Design review of a minibinder against a Paenibacillus PSP1 C-terminal domain-containing protein

Target sequence: MAKIAIVKHNGSQTPYAFYTEIIDLKKDDLVVCDTQRGYETGRVLRISDSDQGVKPTRWIVSKVDTKGHVERVEKEKRISYLKQQIDIRRNEFTDVFINLLLSQNDKAMYSLLKELNELTNNINENKNNVELKDSFHFKDMSGKTFRAYKNNDCYVVLHSSDGGTVGYFYTIKSVKENLANRAWELLEDI

Starting design, 63 residues: GKSKFVRVKFTASNGKKLDIYVEKNKYTDLQIASMAVFLAKHFGITLEDALRIFEKAEKAINQ

This is the structural model for those sequences.
């Protein structure tokens, strides 16, 4: 049994009546209507089971299913938002910090950074014309024993028996100075 | 020697408490990266935490 739907088209002030056999049609559904000017879309304002003195001459063609389109649009908006938030956060860090964070999960990036560090370290050593071992032990003027590890263009100094909570980062220049002025006494390797 | 260093006391995300001394210097980004990788590996903390330690150190050096 045909029902009557009152439909409002975009840009029209006057709603129009159409016949429909669409069983689950309800208020606010988007429909395609067969009009004198061709197929036009509109929103359902109301639906009636009875002909209350208005006899439509034309029919609703179909209900428009926008679910897939709406989901796509919302996904696109979310992707754009996430990209923007990622860009904002990247701008808070230097390229070096970003590259190091990425290297935790990207072996190619890690390998590139490792080789770059090694090459830079070798260049700086040659400029200074003084060769230090990659690691060594020493005793400071207080008698405390330390181990030094070369790390690129610097040294990390740790207490020989430490628990892994304290470290000192020295420049190569300061290491050479402390050895030369005997503030640090080299110890034999164990 | 202590006046030549900035001291960074840091609690890592894994709960480890570190006391890191960094000699005052103008470090390149590559030097900072290398120190952060060493710190993360040797002290058993995330690379992100190590980078934050050196970021704090650089800010203190430049003040």
């Amino acid at each position: 049994m045909a029902k009557i739907a009152i439909v409002k088209h975009n840009g029209s002030q006057t709603p129009y009546a159409f016949y429909t056999e669409i069983i689950d049609l309800k208020k606010d559904d988007l429909v395609v209507c067969d009009t004198q000017r061709g197929y036009e879309t509109g929103r359902v304002l109301r639906i009636s089971d009875s002909d209350q003195g208005v006899k439509p001459t034309r029919w609703i063609v179909s209900k428009v299913d926008t679910k897939g389109h709406v989901e796509r649009v919302e996904k696109e908006k979310r992707i754009s938002y996430l990209k923007q938030q990622i860009d904002i956060r990247r701008n808070e860090f230097t390229d070096v910090f970003i590259n190091l964070l990425l290297s935790q999960n990207d072996k190619a990036m890690y390998s590139l950074l490792k080789e770059l560090n090694e090459l830079t370290n070798n260049i700086n050593e040659n400029k200074n014309n003084v060769e230090l071992k990659d690691s060594f032990h020493f005793k400071d003027m207080s008698g405390k024993t330390f181990r030094a590890y070369k790390n690129n263009d610097c040294y990390v100094v740790l207490h020989s028996s430490d628990g892994g909570t304290v470290g000192y980062f020295y420049t190569i220049k300061s290491v050479k100075e402390n050895l030369a002025n005997r503030a640090w006494e080299l110890l034999e390797d164990i | 020697g202590k006046s030549k260093f900035v001291r960074v006391k840091f609690t890592a995300s894994n709960g480890k408490k570190l006391d890191i001394y960094v000699e005052k210097n103008k470090y390149t980004d590559l030097q900072i990266a290398s120190m952060a990788v060493f710190l993360a590996k040797h002290f058993g903390i995330t690379l992100e935490d190590a980078l934050r330690i050196f970021e704090k150190a650089e800010k203190a050096i430049n003040q």

The site had two parts. The binder's second strand paired with the target's backbone from Thr165 to Phe169, while its two helices lay against a helical face around Phe97 and Leu100 and the sheet around Asn151 and Val156. All structures and binding outcomes here were computed, not measured. Target residues appear in three-letter form, and binder residues are spelled out.

Trial 1. The substitutions were isoleucine 20 to alanine, alanine 33 to tyrosine and glutamate 48 to aspartate. The original residues touched Phe169, Leu100 and, marginally, Leu101, respectively. The predicted interface was far less stable, and the variant was dropped. No reliable binding arrangement emerged. Shrinking position 20 may have uncovered Phe169, or tyrosine may have crowded Leu100.

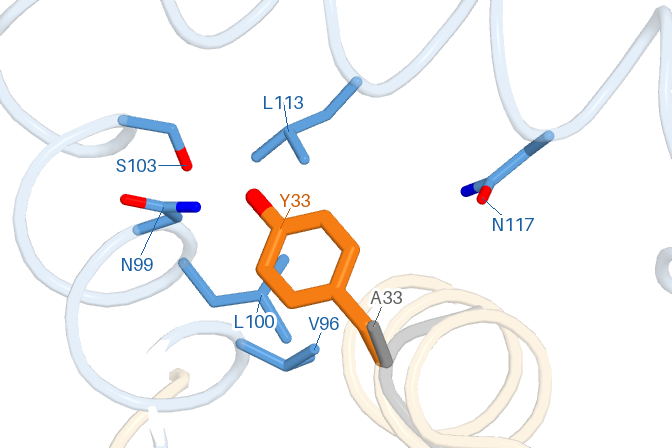
Alanine 33 to tyrosine near Val96, Leu100 and Leu113, with the variant overlaid on the earlier design's pose (old side chain gray, new orange, target residues blue). The close-ups each come from a single predicted structure, whose polar contacts are dashed; a bond that most other predictions lack is treated as absent in the text.

Trial 2. Phenylalanine 5 to tryptophan came with aspartate 29 to leucine and leucine 30 to lysine. Position 5 had met Tyr170, position 29 Val96, and position 30 Leu116, Asn117 and Thr120. All told, the variant was predicted to bind more weakly and was not kept. Tryptophan added Tyr168, but leucine 29 found no lasting partner and lysine retained only Thr120. Lost packing on the helical face probably outweighed the aromatic gain.

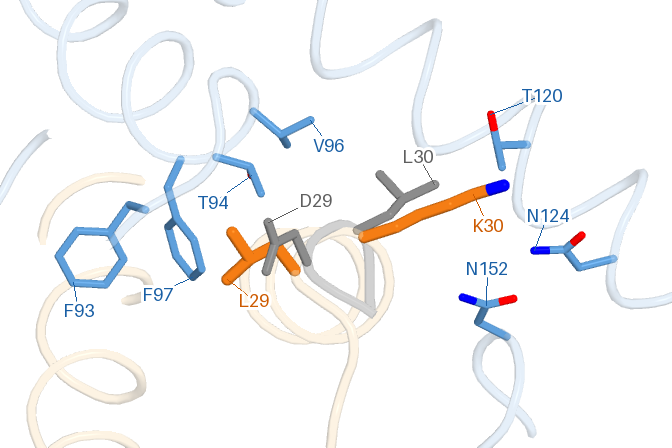
Leucine 30 to lysine and aspartate 29 to leucine, with Val96, Phe97 and Thr120.

Trial 3. This trial made leucine 18 to arginine and glutamate 23 to proline. Leucine had rested against Thr165; glutamate had paired with the Phe169 backbone and hydrogen-bonded to Thr171 and Ser174. The expected grip was far looser than that of the best design so far, which stayed. The complex could not be modelled with confidence. Proline lacks both a backbone NH and a polar side chain, so it may have undone these bonds.

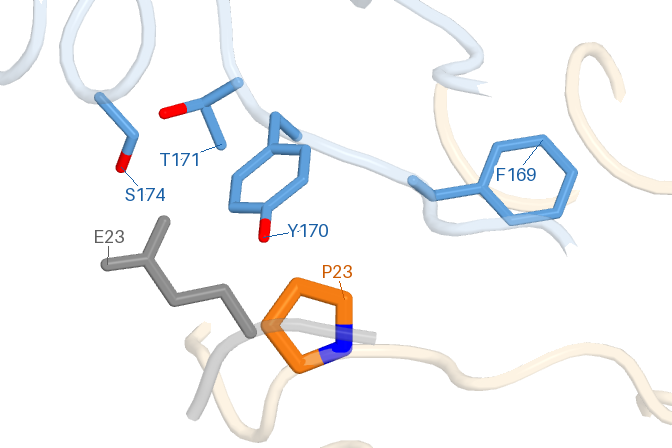
Glutamate 23 to proline, with Phe169, Thr171 and Ser174.

Trial 4. The substitutions were phenylalanine 5 to tyrosine, beside Tyr170, and glutamate 48 to lysine, which altered a residue grazing Leu101. The computed interface was much less stable, and neither was kept. The binder's placement became uncertain. The earlier contacts did not explain so large a loss from an added hydroxyl and a peripheral charge reversal.

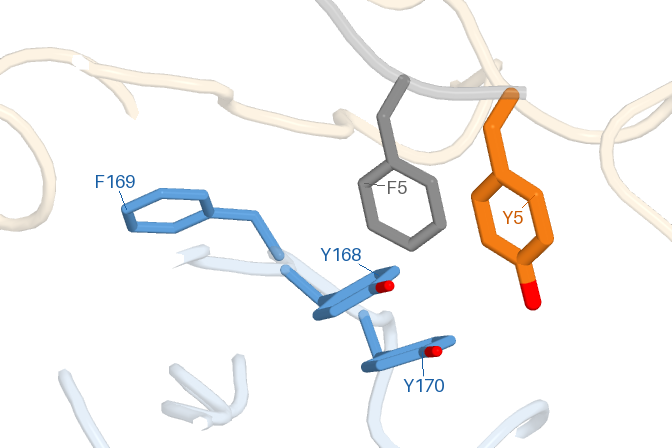
Phenylalanine 5 to tyrosine, with Tyr168, Phe169 and Tyr170.

Trial 5. Phenylalanine 5 to tyrosine was combined with aspartate 29 to asparagine and phenylalanine 38 to leucine. The first two positions had touched Tyr170 and Val96, while the ring at 38 spanned Tyr149, Asn151 and Val156. Overall, predicted binding was far weaker, and the variant was discarded. It had no dependable pose. Leucine may have covered too little of the sheet, although tyrosine 5, shared with trial 4, was also suspect.

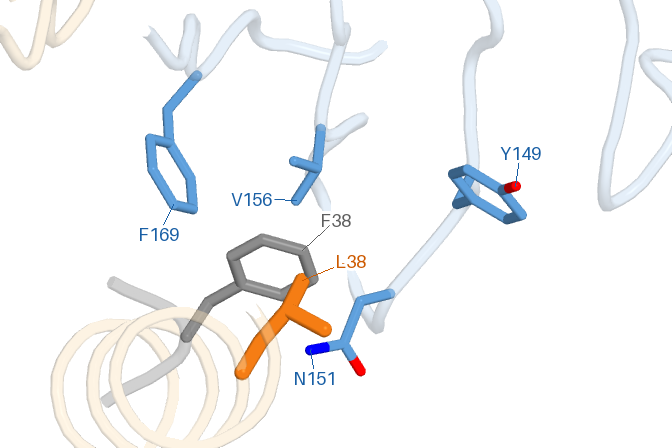
Phenylalanine 38 to leucine, with Tyr149, Asn151 and Val156.

Trial 6. Tyrosine 21 to methionine came with leucine 47 to asparagine. Tyrosine had covered Val166 and Tyr168 while its backbone paired with Gly167 and Phe169; leucine had met Leu100 and Gln104. With both made, the binder was expected to hold far more loosely, so they were left behind. No clear arrangement formed. Losing a ring on the strand and putting an amide beside Leu100 could each have cost hydrophobic packing.

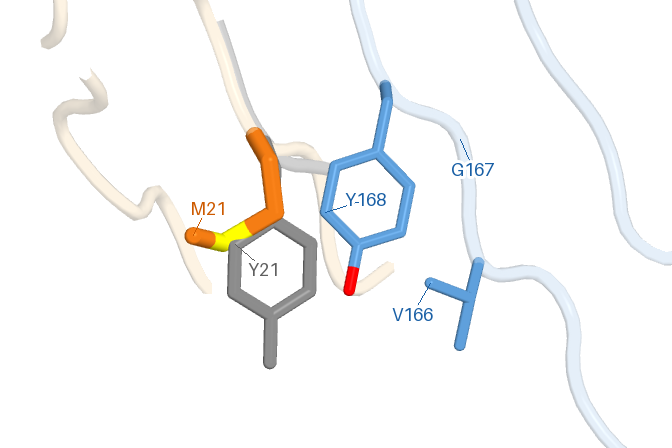
Tyrosine 21 to methionine, with Val166, Gly167 and Tyr168.

Trial 7. The substitutions were phenylalanine 5 to lysine and leucine 39 to tyrosine, at residues touching Tyr170 and Phe169, respectively. The modelled interface was far less stable, and the starting design remained. New contacts could not be assigned reliably. Lysine gave up aromatic packing, and tyrosine may have been too bulky for the crowded space around Phe169.

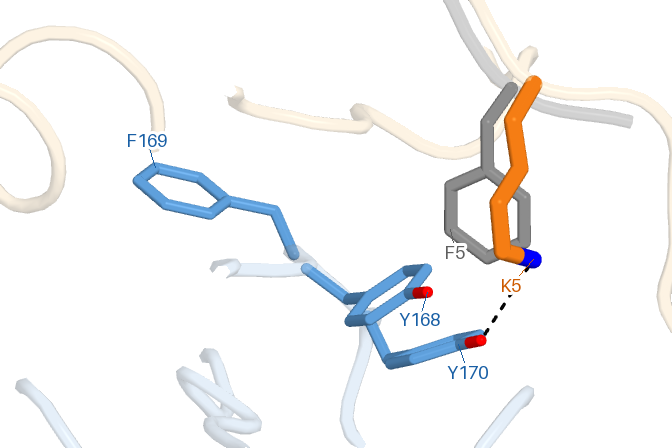
Phenylalanine 5 to lysine, with Tyr168, Phe169 and Tyr170.

Trial 8. Tyrosine 21 to tryptophan was paired with valine 37 to leucine. Tyrosine had lain over Val166 and Tyr168, and valine had only brushed Leu100. All told, the variant was predicted to bind more strongly and became the best design so far. Tryptophan kept the backbone pairing and Tyr168 but lost Val166, while leucine reached Leu100 and Tyr110. The longer side chain plausibly filled a gap, though either substitution could have driven the gain.

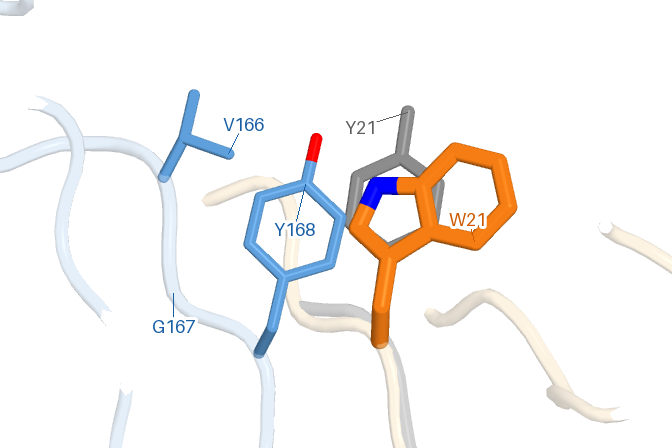
Tyrosine 21 to tryptophan, with Val166, Gly167 and Tyr168.

Trial 9. This trial made aspartate 19 to asparagine and tyrosine 27 to alanine. Aspartate had bonded through its backbone to Thr165 and Gly167; tyrosine had skimmed Phe169 and Thr171. The predicted hold was far looser than that of the best design so far, and both were dropped. The pose was unresolved. Asparagine can make the same backbone bonds, so the contacts offered little explanation; tyrosine may have supported the binder's own loop.

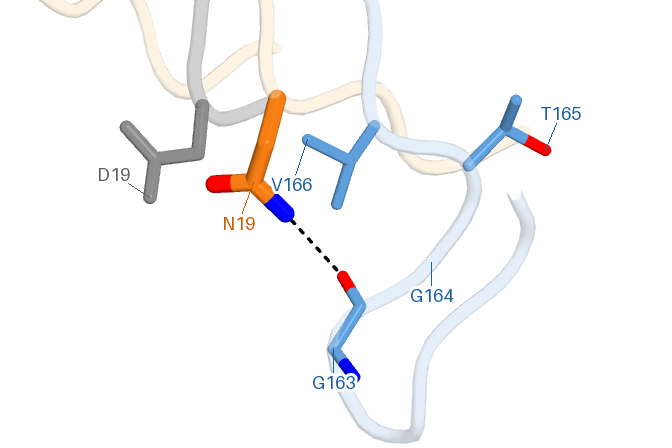
Aspartate 19 to asparagine, with Gly164, Thr165 and Val166.

Trial 10. The substitutions were isoleucine 20 to aspartate, leucine 37 to arginine and histidine 42 to threonine. Isoleucine had touched Phe169, leucine Leu100 and Tyr110, and histidine Leu158. The computed interface was much less stable, and none was kept. No trustworthy complex resulted. Two charges placed against hydrophobic surfaces were a likely cause, since burying charge means stripping away its water.

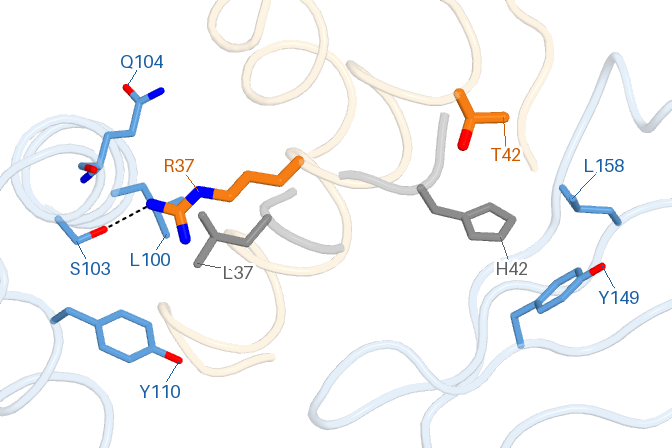
Leucine 37 to arginine and histidine 42 to threonine, with Leu100, Tyr110 and Leu158.

Trial 11. Phenylalanine 5 to tryptophan, next to Tyr170, came with lysine 17 to isoleucine, at the fringe of Thr165. Overall, predicted binding was about the same, and the best design so far stood. Tryptophan again added Tyr168, isoleucine remained marginal, and glutamine 31 lost its packing against Asp153. Tryptophan therefore seemed tolerated, suggesting that the loss in trial 2 arose at position 29 or 30.

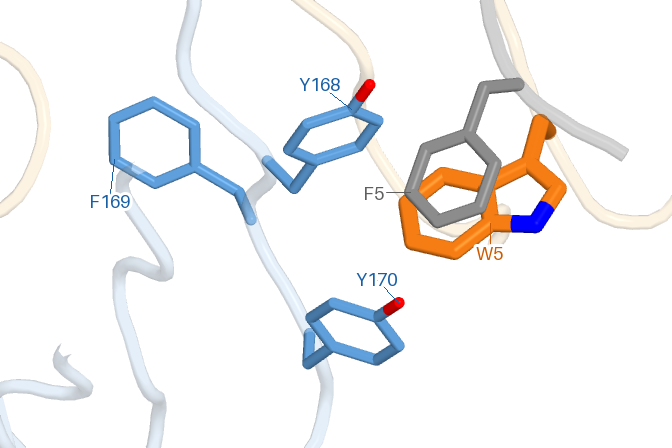
Phenylalanine 5 to tryptophan, with Tyr168, Phe169 and Tyr170.

Trial 12. Aspartate 19 to glutamate was combined with glutamate 23 to asparagine. These residues had held opposite ends of the strand pairing, with position 23 also bonding to Thr171 and Ser174. The binder was then expected to grip far more loosely, and the pair was discarded. Its position on the target was uncertain. The shorter, neutral asparagine may have failed to reproduce glutamate's side-chain bonds.

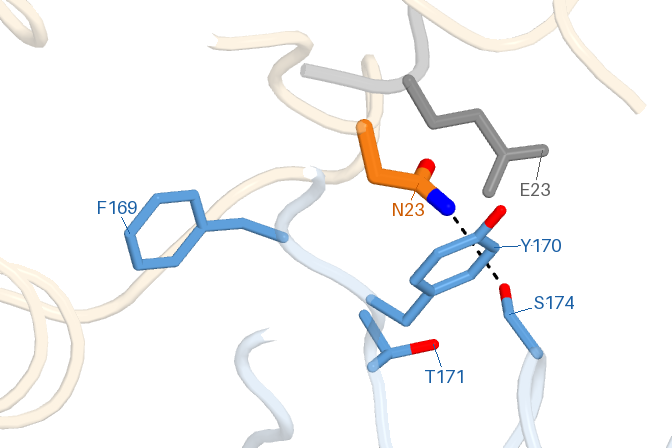
Glutamate 23 to asparagine, with Phe169, Thr171 and Ser174.

Trial 13. The substitutions were leucine 18 to proline, glutamate 23 to lysine and aspartate 29 to glutamate. Position 18 had touched Thr165, position 23 Phe169, Thr171 and Ser174, and position 29 Thr94 and Val96. The predicted interface was far less stable, and none went forward. No convincing pose appeared. Proline could have distorted the strand, and lysine cannot accept hydrogen bonds as a carboxylate does.

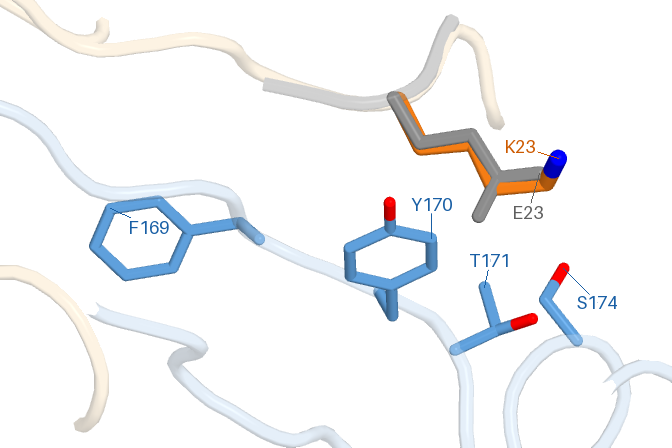
Glutamate 23 to lysine, with Phe169, Thr171 and Ser174.

Trial 14. Valine 22 to phenylalanine came with glutamate 23 to glutamine. Valine had sat against Phe169, beside glutamate's bonds to Thr171 and Ser174. Taken together, they gave far weaker predicted binding and were dropped. The complex was again poorly defined. The new ring may have crowded Phe169, or glutamate's charge may have mattered, since glutamine preserved its length.

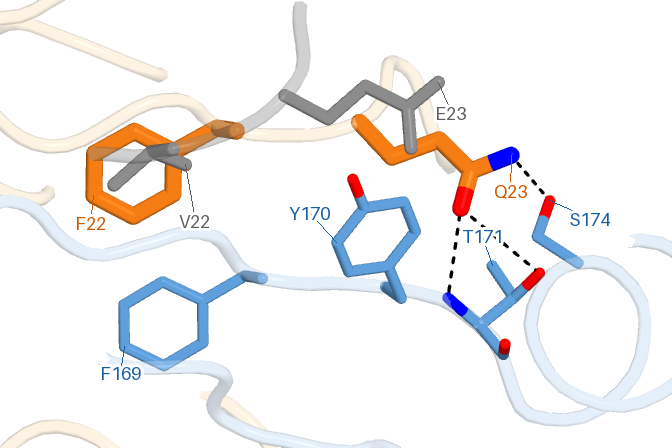
Glutamate 23 to glutamine and valine 22 to phenylalanine, with Phe169, Thr171 and Ser174.

Trial 15. This trial made leucine 30 to phenylalanine, glutamine 31 to serine and serine 34 to asparagine. In the best design so far, leucine had touched Leu116, glutamine had hydrogen-bonded to Asp153, and serine to Asn117 and Asn151. The modelled grip was tighter, and all three were carried forward. Phenylalanine nestled among Val96, Leu100, Tyr110, Leu113, Lys114, Asn117 and Asn152. Serine 31 bonded to Asn152 and Asp153, while asparagine 34 met Leu100 and Asn152 and kept only the backbone bond to Asn151. Threonine 28 gained Asn117 and Asn121, as positions 33, 47 and 51 left Leu100. The ring probably filled a pocket, although its contribution was not isolated.

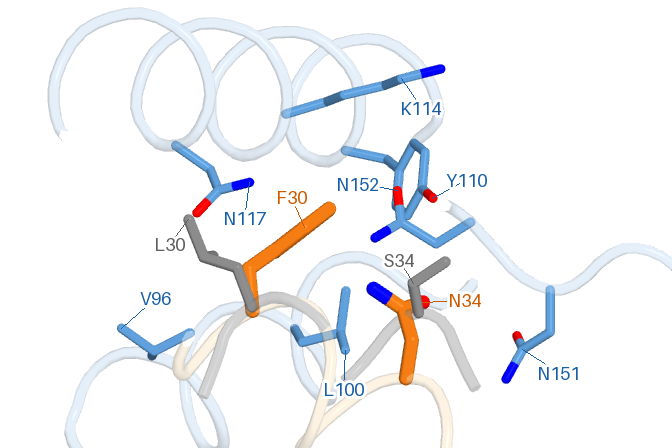
Leucine 30 to phenylalanine and serine 34 to asparagine, with Leu100, Tyr110, Asn117 and Asn151.

Trial 16. The substitutions were alanine 33 to aspartate and phenylalanine 38 to isoleucine. Alanine had by then come to rest against Phe97, and phenylalanine covered Tyr149, Asn151 and Val156. The computed interface was much less stable, and neither was kept. Aspartate made no persistent contact, isoleucine lost Tyr149, and threonine 28 lost Asn117 and Asn121. A charge facing Phe97 and reduced coverage of the sheet may both have unseated the helix.

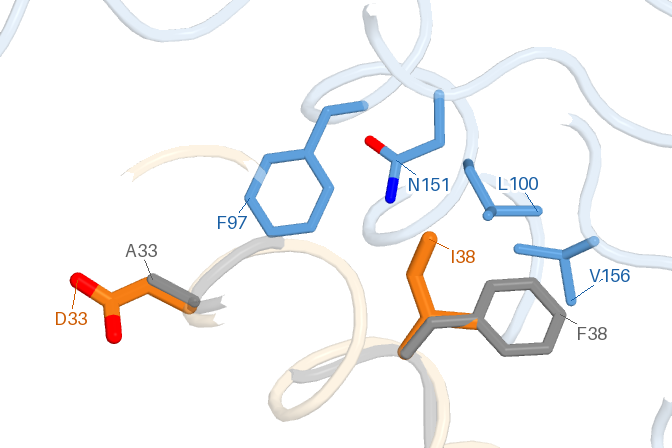
Phenylalanine 38 to isoleucine and alanine 33 to aspartate, with Phe97, Asn151 and Val156, the old binder overlaid on the new pose.

Trial 17. Leucine 51 to methionine was paired with phenylalanine 54 to methionine. Leucine had touched Phe93 and Phe97, and phenylalanine Phe169. All told, the variant was predicted to bind more strongly and became the best design so far. Methionine 51 kept both partners, whereas methionine 54 had no stable target contact. Elsewhere, lysine 4 bonded to Ser174, leucine 47 gained Phe93, leucine 37 exchanged Phe97 and Leu101 for Gln104, and phenylalanine 38 lost Asn151. The flexible methionines may have let the helices settle, but their own contacts did not explain the gain.

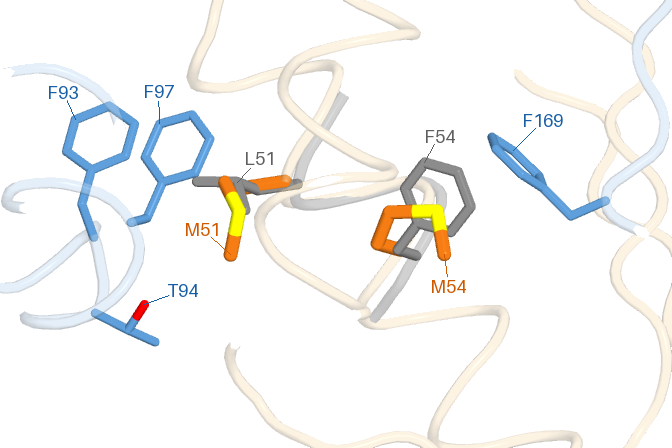
Leucine 51 to methionine and phenylalanine 54 to methionine, with Phe93, Phe97 and Phe169.

The best design overall combined the substitutions of trials 8, 15 and 17. It was predicted to bind far better than the start, with a confidently modelled interface.

Final design: GKSKFVRVKFTASNGKKLDIWVEKNKYTDFSIANMALFLAKHFGITLEDAMRIMEKAEKAINQ

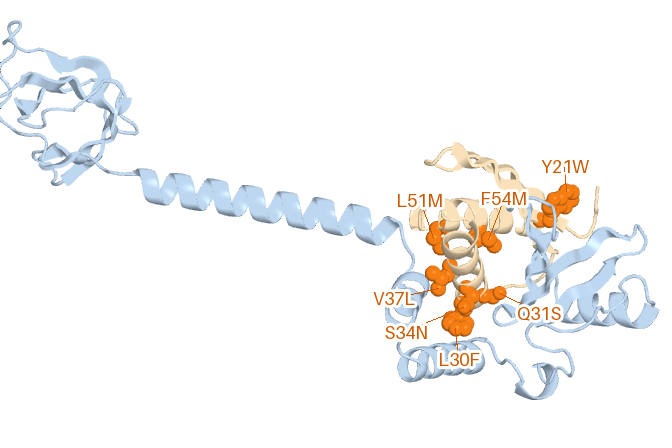
The final complex, with the target pale blue, the binder pale orange and side chains that differ from the start as orange spheres.

Against this target, the predictions favored an intact strand pairing through binder positions 19, 21 and 23, with aromatic side chains at 5 and 21 against Tyr170 and Tyr168. They favored keeping glutamate 23 beside Thr171 and Ser174, and aliphatic residues at 20, 22, 35 and 39 around Phe169. In the helices, they favored phenylalanine at 30 in the pocket by Tyr110 and Leu113, phenylalanine at 38 over Val156, alanine at 33, and leucine or methionine at 37, 47 and 51 along the face from Phe93 to Gln104. Small polar residues at 31 and 34 suited Asn151 to Asp153.

The predictions disfavored proline in the pairing strand, charges at 20, 30, 33 or 37, added bulk at 22, 33 or 39, and any tested replacement of glutamate 23. Every trial changed several residues together, so each of these preferences remains an inference.